# Side-chain replacements in a nanobody designed against ribosomal protein uL18

The target was bacterial uL18, a protein of the large ribosomal subunit. The site comprised parts of its helices and neighboring loops, where charged side chains lay among nonpolar groups and exposed backbone.

Target sequence: MVNKKSRAEVRMKKHRRMRNRFSGTAERPRLAVFRSNNHMYAQVIDDTVGNTIVSASTLQKDVKAELEKTNNVDAAAHLGTVIAKRALEKGITTVVFDRGGYIYQGKIKALADAAREAGLDF

Starting nanobody (VHH) sequence: QLQLVESGGGLVQAGGSLRLSCTASGSVDDMGWFRQGPGKEREFVAYINLRRDRTYYADSVKGRFTISRDNAKNTLYLQMNSLKSEDTAVYYCAARGLGIGYYFDVWGKGTRVTVSS

Backbone model:
């Protein structure tokens, strides 16, 4: 029979170690990007609580209204500007960029460059 | 504990100018201005990123407002020119305090600006 006290102790020690590792450190919002065939998506996420603080996508009517296409470099740059401005409205100046496994070039770079130009620091 | 104190608000006619000041009681990193108009949500106005030595503005104020900082006086300024009725708001100074935060986490009580037509 498995010793339940031993498994509970392991679980508690693991939770304490994780909590101690992150205790006293700053939390920083994560700018995460995603692509689909026809659209792009960006989120600023507070990982300490699992909250999306702001989001933007080329599906959103106000974002799409400024675009002829939703999946090119110009759309990526526009989305970068939009997500940065929405983040600033929430008082966020600094993020960690999560390129979502995409290579940092083309649309991803355009989004990041526009976000930086609009005032996000990363 | 860091404190921010705004001043310089008041009543001004459209087309006029006003200069807001915000003094920080201790060392700060990035500083900026936000505003909240009647019946509106708080909105970003301008900020200075010290590490990049860059200023940023909301589209609605570009070309009319200038943010600046006197580091020796620990004071942030907002020069507001060509004021419009839609600039009527309570203006809040905000700062990122020293440490490892990534948000504007210290806020002033605000100073009221009223632009009459």
């Amino acid at each position: 029979m498995v010793n339940k006290k031993s498994r509970a102790e392991v679980r508690m020690k693991k939770h304490r170690r994780m909590r101690n590792r992150f205790s006293g450190t700053a939390e920083r919002p994560r700018l995460a990007v995603f692509r689909s065939n026809n659209h792009m998506y960006a989120q600023v996420i507070d990982d300490t609580v699992g909250n999306t603080i702001v989001s933007a996508s080329t599906l959103q009517k106000d974002v799409k209204a400024e675009l002829e296409k939703t999946n090119n470099v110009d759309a990526a740059a526009h989305l970068g500007t939009v997500i940065a401005k929405r983040a600033l409205e929430k008082g966020i100046t600094t993020v960690v960029f999560d390129r979502g496994g995409y290579i940092y070039q083309g649309k991803i770079k355009a989004l990041a460059d526009a976000a930086r130009e609009a005032g996000l620091d990363f | 504990q860091l404190q921010l104190v705004e001043s310089g608000g008041g009543l001004v006619q459209a087309g006029g100018s006003l200069r807001l000041s915000c003094t920080a009681s201790g060392s700060v990193d990035d500083m900026g201005w936000f505003r909240q108009g009647p019946g509106k949500e708080r909105e970003f106005v301008a900020y200075i990123n010290l590490r990049r030595d860059r200023t940023y503005y909301a589209d609605s104020v570009k070309g009319r407002f200038t943010i600046s900082r006197d580091n020796a006086k620990n004071t942030l300024y907002l020069q507001m020119n060509s004021l419009k009725s839609e600039d009527t708001a309570v203006y809040y100074c905000a700062a990122r305090g020293l440490g490892i935060g990534y948000y504007f986490d210290v806020w002033g009580k605000g100073t009221r600006v009223t632009v009459s037509s």

Residues were numbered sequentially along each chain, without an antibody numbering scheme. All structures and binding changes were computed, not measured. Each design was made from the template, meaning the best design up to that point, and all replacements were in the binder.

## 1. Y56T/Y103V

Making Y56T/Y103V sharply lowered predicted binding. Binder Y56 had rested against target A118 and G119, and binder Y103 against target I92, but the variant could not be placed reliably. Lost aromatic surface may have been responsible, although the replacements were not separated.

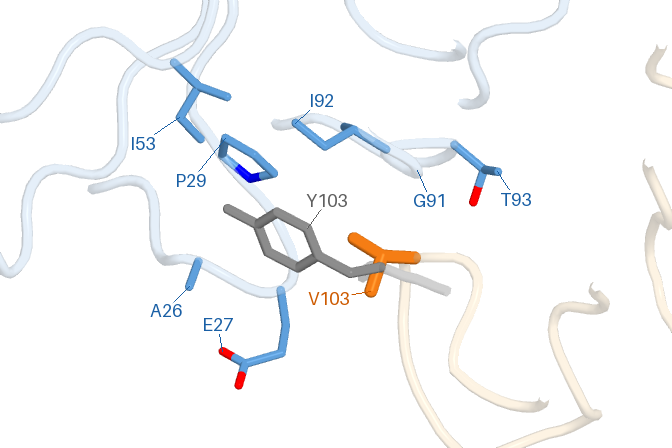
Y103V near target P29, G91 and I92, with the old side chain gray, the new one orange and target residues blue. Throughout, dashed lines are the polar contacts of just the one model drawn; a bond that most other predictions lack is treated as absent in the text.

## 2. R52Y/I100V

Variant R52Y/I100V was modelled as a severely compromised binder. Binder R52 had formed a salt bridge with target D121, whereas binder I100 only grazed target T25. No dependable binding geometry emerged. Tyrosine cannot supply the positive charge, which suggested a cause without excluding I100V.

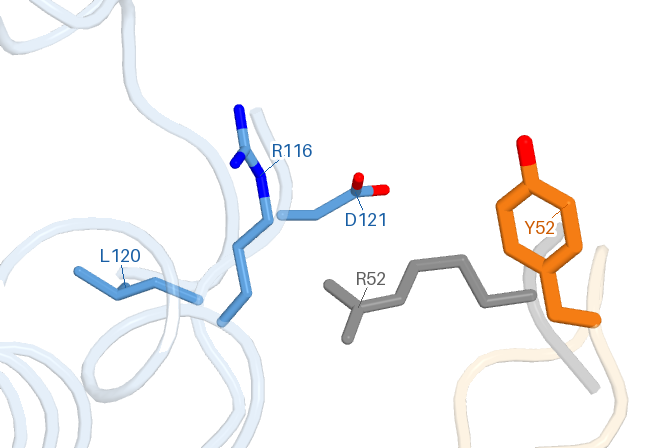
R52Y, overlaid on the template's pose, near target R116, L120 and D121.

## 3. I100P

The I100P variant was predicted to bind the target worse. Its position on the target was uncertain, and the marginal contact of binder I100 with target T25 explained little. Proline may have restricted the long third binding loop (CDR3) unfavorably.

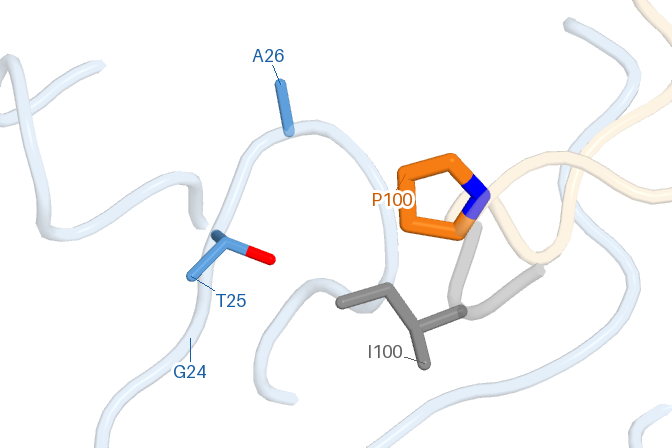
I100P beside target G24, T25 and A26.

## 4. N49K

In models of the complex, N49K bound far less favorably than the template. Binder N49 had hydrogen-bonded to target D121, and the lysine's contacts could not be established. Although its charge complemented aspartate, lysine may have been too long, or unwelcome beside binder R51 and R52.

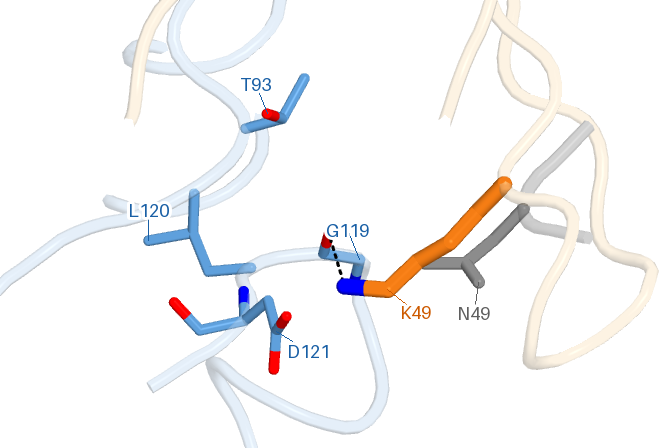
N49K near target T93, G119 and D121.

## 5. N49R/Y102P

With N49R/Y102P, predicted binding went down. Binder N49 had bonded to target D121, and binder Y102 had lain along target A26 through P29; the variant had no well-defined placement. Another long cation at position 49, loss of the ring at 102 or a constrained backbone could each have contributed.

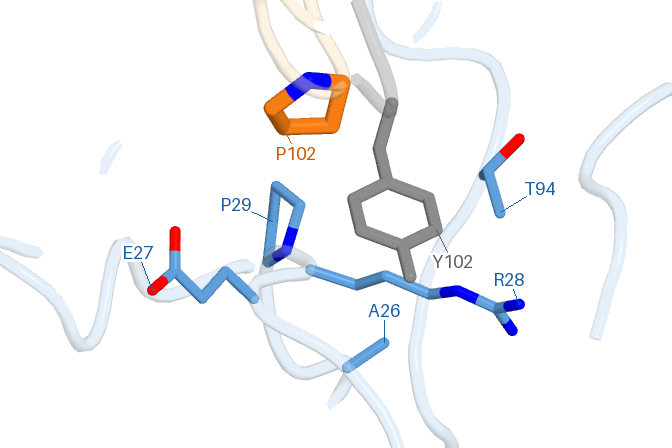
Y102P beside target A26, E27, R28 and P29.

## 6. Y47E/F104K

Variant Y47E/F104K behaved computationally as a greatly weakened binder. Binder Y47 had contacted target L88, T93 and G119, hydrogen-bonding to the glycine's backbone. Binder F104 had covered target G91 and T93, with a backbone hydrogen bond to the former. The new arrangement was unresolved, but charged groups plausibly suited these uncharged surfaces poorly.

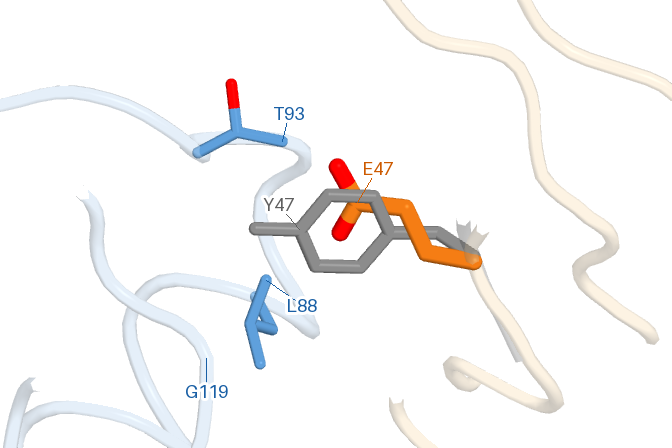
Y47E, overlaid on the template's pose, near target L88, T93 and G119.

## 7. R54Y/F104Y

For R54Y/F104Y, the prediction was much weaker binding. Binder R54 had only brushed target E117, while binder F104 sat against target G91 and T93. No reliable complex was obtained. The added hydroxyl at 104 may have fitted badly, or the charge at 54 mattered more than its light contact implied.

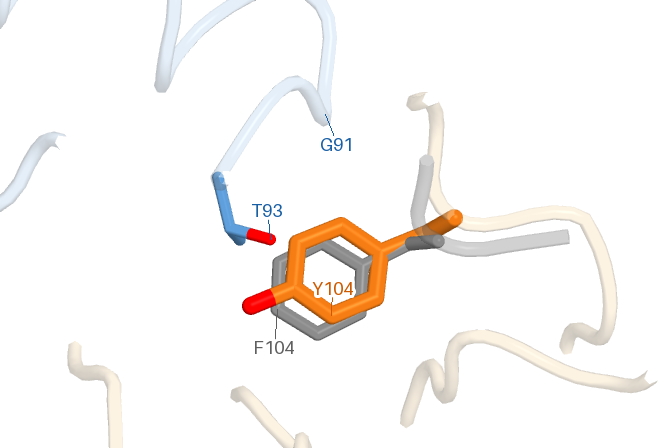
F104Y, superimposed on the template's pose, beside target G91 and T93.

## 8. R52T/R96S

In the calculations, R52T/R96S bound far less favorably than the template. Binder R52 had paired with target D121, and binder R96 had lightly touched target T93 and T94. The variant's orientation was uncertain. Short, neutral side chains gave up both reach and charge, and either replacement could have caused the decline.

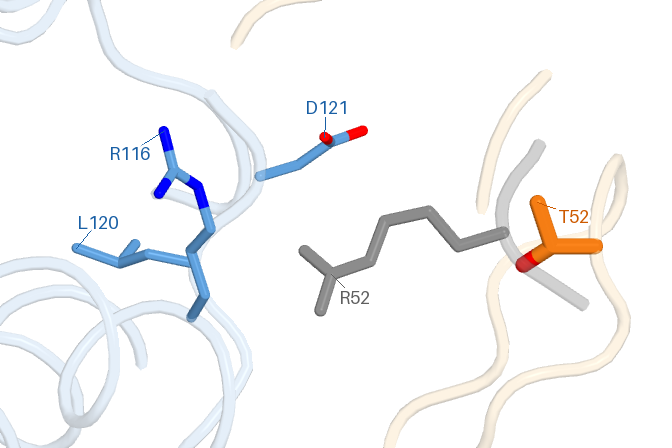
R52T, superimposed on the template's pose, near target R116, L120 and D121.

## 9. G97P/D105T

Making G97P/D105T greatly raised predicted binding. Neither position held a steady target contact before or after, although binder D30 now settled against target T93. The benefit was therefore probably indirect: proline may have stiffened CDR3 in a useful shape, or removing the aspartate's charge may have helped. Both replacements were carried into the new template.

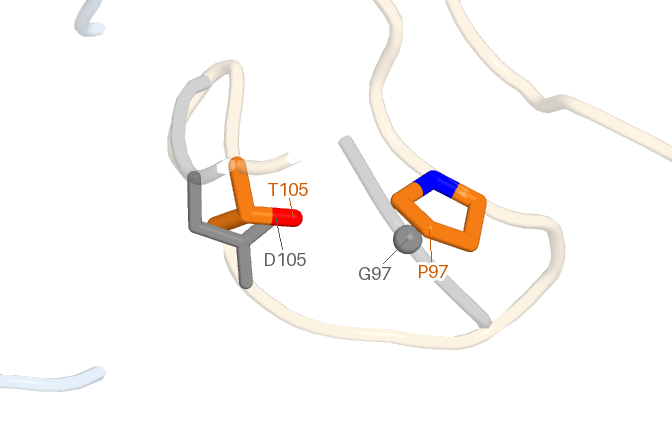
G97P and D105T, with no target residue close enough to be drawn.

## 10. R96L

Variant R96L was modelled as a severely compromised binder. Binder R96 had made only glancing contact with target T93 and T94, yet the leucine variant could not be positioned with confidence. Those contacts hardly explained so large a loss; arginine's charge or polar reach may have supported the loop or the interface.

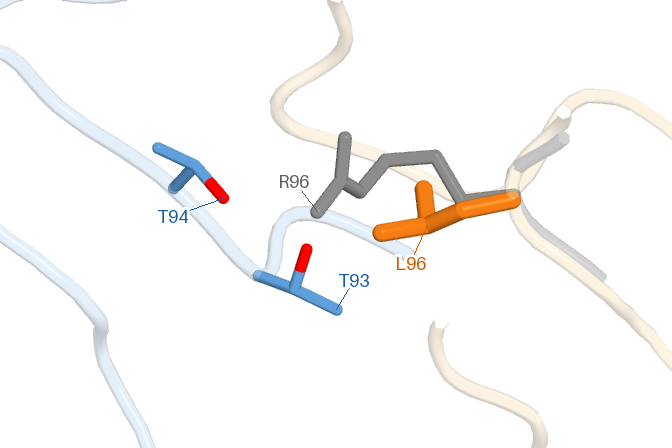
R96L, overlaid on the template's pose, near target T93 and T94.

## 11. I100P

On the G97P/D105T template, I100P was predicted to bind much worse. Binder I100 had no persistent target contact, and the variant lacked a dependable placement. As in design 3, an effect of proline on loop shape seemed likelier than lost packing.

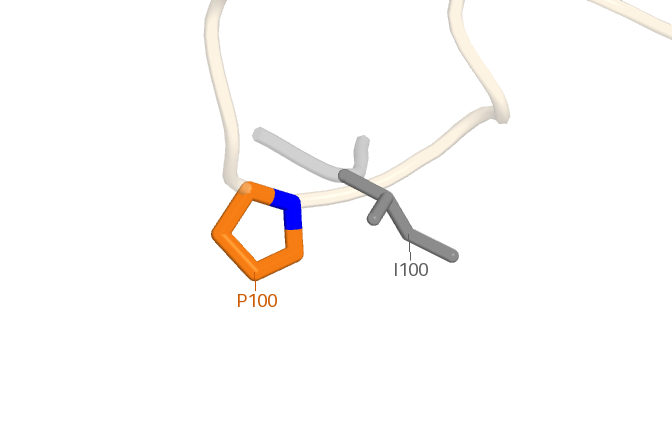
I100P, overlaid on the template's pose, with no target residue near enough to be drawn.

## 12. R96L/I100P

In models of the complex, R96L/I100P bound far less favorably than the template. Binder R96 had skimmed target T93 and T94, binder I100 had no steady partner, and the new contacts were indeterminate. Each replacement had been unfavorable alone, and combining them brought no rescue.

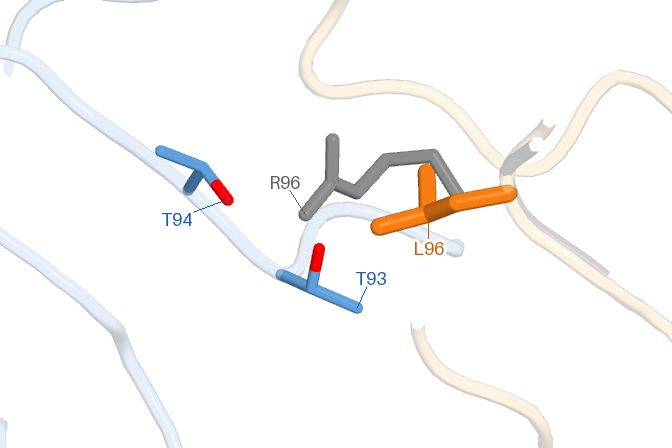
R96L, superimposed on the template's pose, beside target T93 and T94.

## 13. Y103K

With Y103K, predicted binding rose substantially. Binder Y103 had contacted target E27, P29 and I92. Lysine retained only target I92, which binder Y102 now also touched. Its flexible hydrocarbon stem may have preserved packing while letting the neighboring ring settle closer; no salt bridge was seen for the lysine. This design became the template.

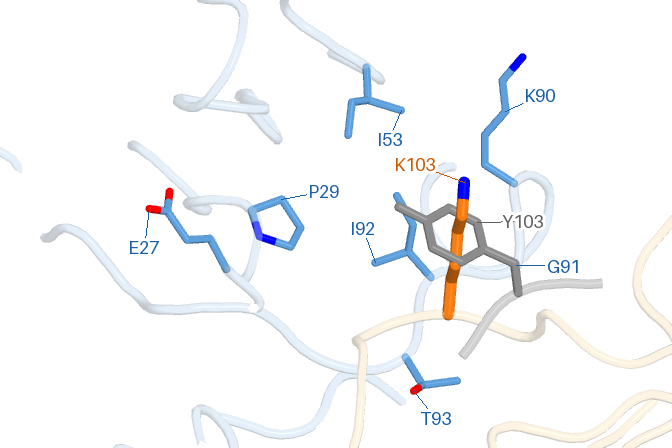
Y103K near target E27, P29 and I92.

## 14. R96I/T105D

Variant R96I/T105D behaved computationally as a much poorer binder. In this template, binder R96 hydrogen-bonded to target T93, while binder T105 had no steady contact. The variant's binding geometry was unclear. An isoleucine side chain cannot hydrogen-bond, and the result echoed R96L, but restoring aspartate at 105 may also have contributed.

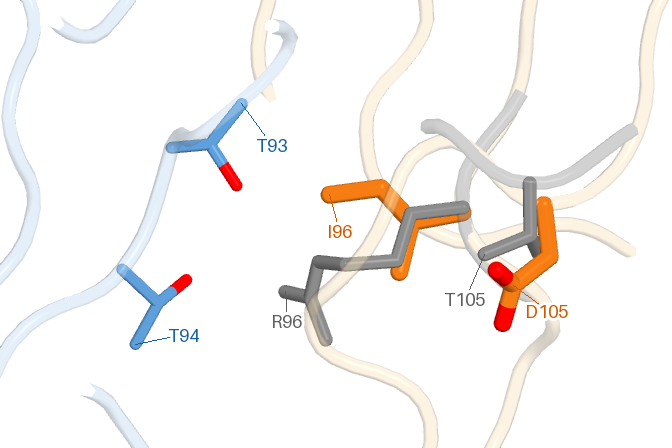
R96I and T105D, overlaid on the template's pose, with target T93 and T94.

## 15. Y47V

For Y47V, the prediction was much weaker binding. Binder Y47 had spanned target L88, T93 and G119 and bonded to the glycine's backbone; with valine, no convincing placement remained. This single replacement suggested that hydrophobicity alone was insufficient, and that tyrosine's ring, hydroxyl or both were needed.

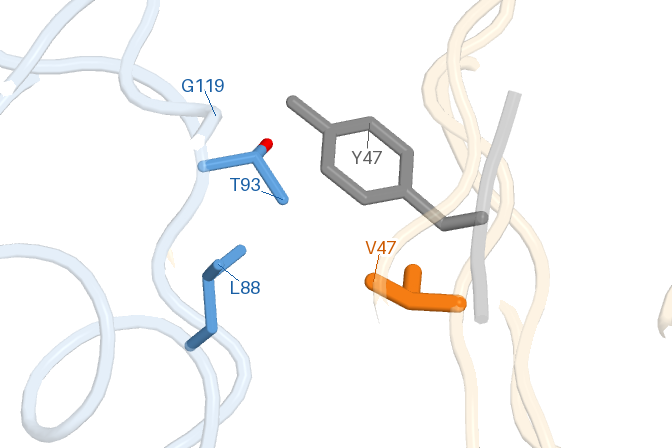
Y47V near target L88, T93 and G119.

## 16. N49Y/R51T

In the calculations, N49Y/R51T bound far less favorably than the template. Target D121 had accepted a hydrogen bond from binder N49 and formed a salt bridge with binder R51. The variant's contacts could not be assigned. Added bulk at 49, lost charge at 51 or both probably disrupted this polar cluster.

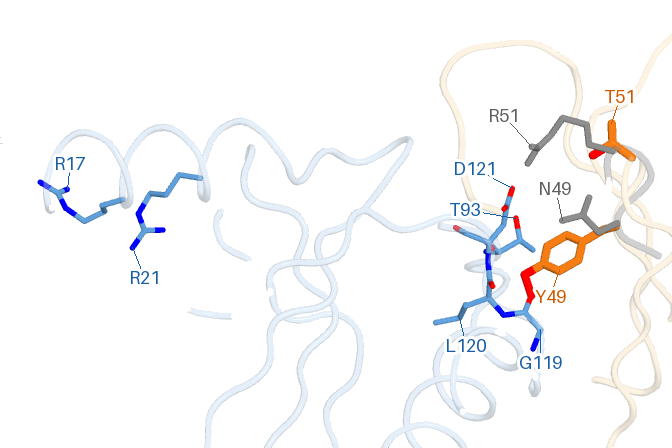
N49Y and R51T with target R17, R21, T93 and D121.

## 17. R52K

Making R52K left predicted binding about the same. Lysine kept the salt bridge to target D121, though not arginine's additional packing against it. Together with designs 2 and 8, this suggested that positive charge mattered more here than exact shape. The template was retained.

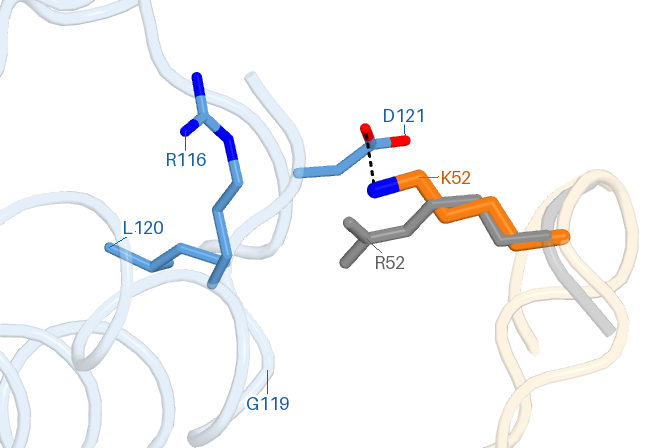
R52K near target R116, L120 and D121.

## The resulting design

The best design overall was design 13, carrying G97P/Y103K/D105T. It was predicted to bind far better than the starting nanobody, and its interface was modelled with confidence.

Final sequence: QLQLVESGGGLVQAGGSLRLSCTASGSVDDMGWFRQGPGKEREFVAYINLRRDRTYYADSVKGRFTISRDNAKNTLYLQMNSLKSEDTAVYYCAARPLGIGYKFTVWGKGTRVTVSS

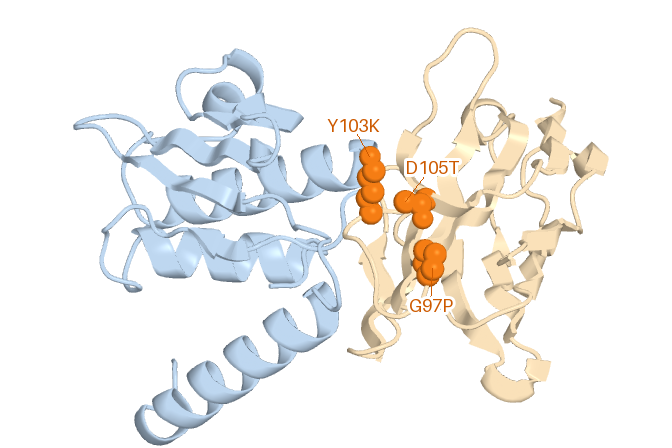
The whole final complex, with the target pale blue, the binder pale orange and side chains that differ from the start as orange spheres.

## What the predictions favored against uL18

Around target D121, the predictions favored a compact hydrogen-bond donor at binder 49 and positive side chains at 51 and 52, with arginine and lysine about equivalent at 52. Further salt bridges joined binder R54 to target E117 and binder D59 to target K85.

Aromatic residues covered much of the remaining site. Binder Y47, against target L88, T93 and G119, had the clearest support. Binder Y56 lay on target E117 through G119, binder F104 on target G91 and T93, and binder Y102 on target R28, P29, I92 and T94, with the latter two binder residues also making backbone hydrogen bonds. These three were replaced only in paired designs. Binder F34 and F44, against target E89, went untested.

Target T93 received hydrogen bonds from binder D30 and R96, and every design lacking that arginine fared far worse. Elsewhere in CDR3, the predictions favored lysine at 103, against target I92, and proline at 97 together with threonine at 105. They disfavored proline at binder 100, long or bulky residues at 49, aliphatic residues at 96, and designs that removed the tyrosine at 47 or a positive charge facing target D121.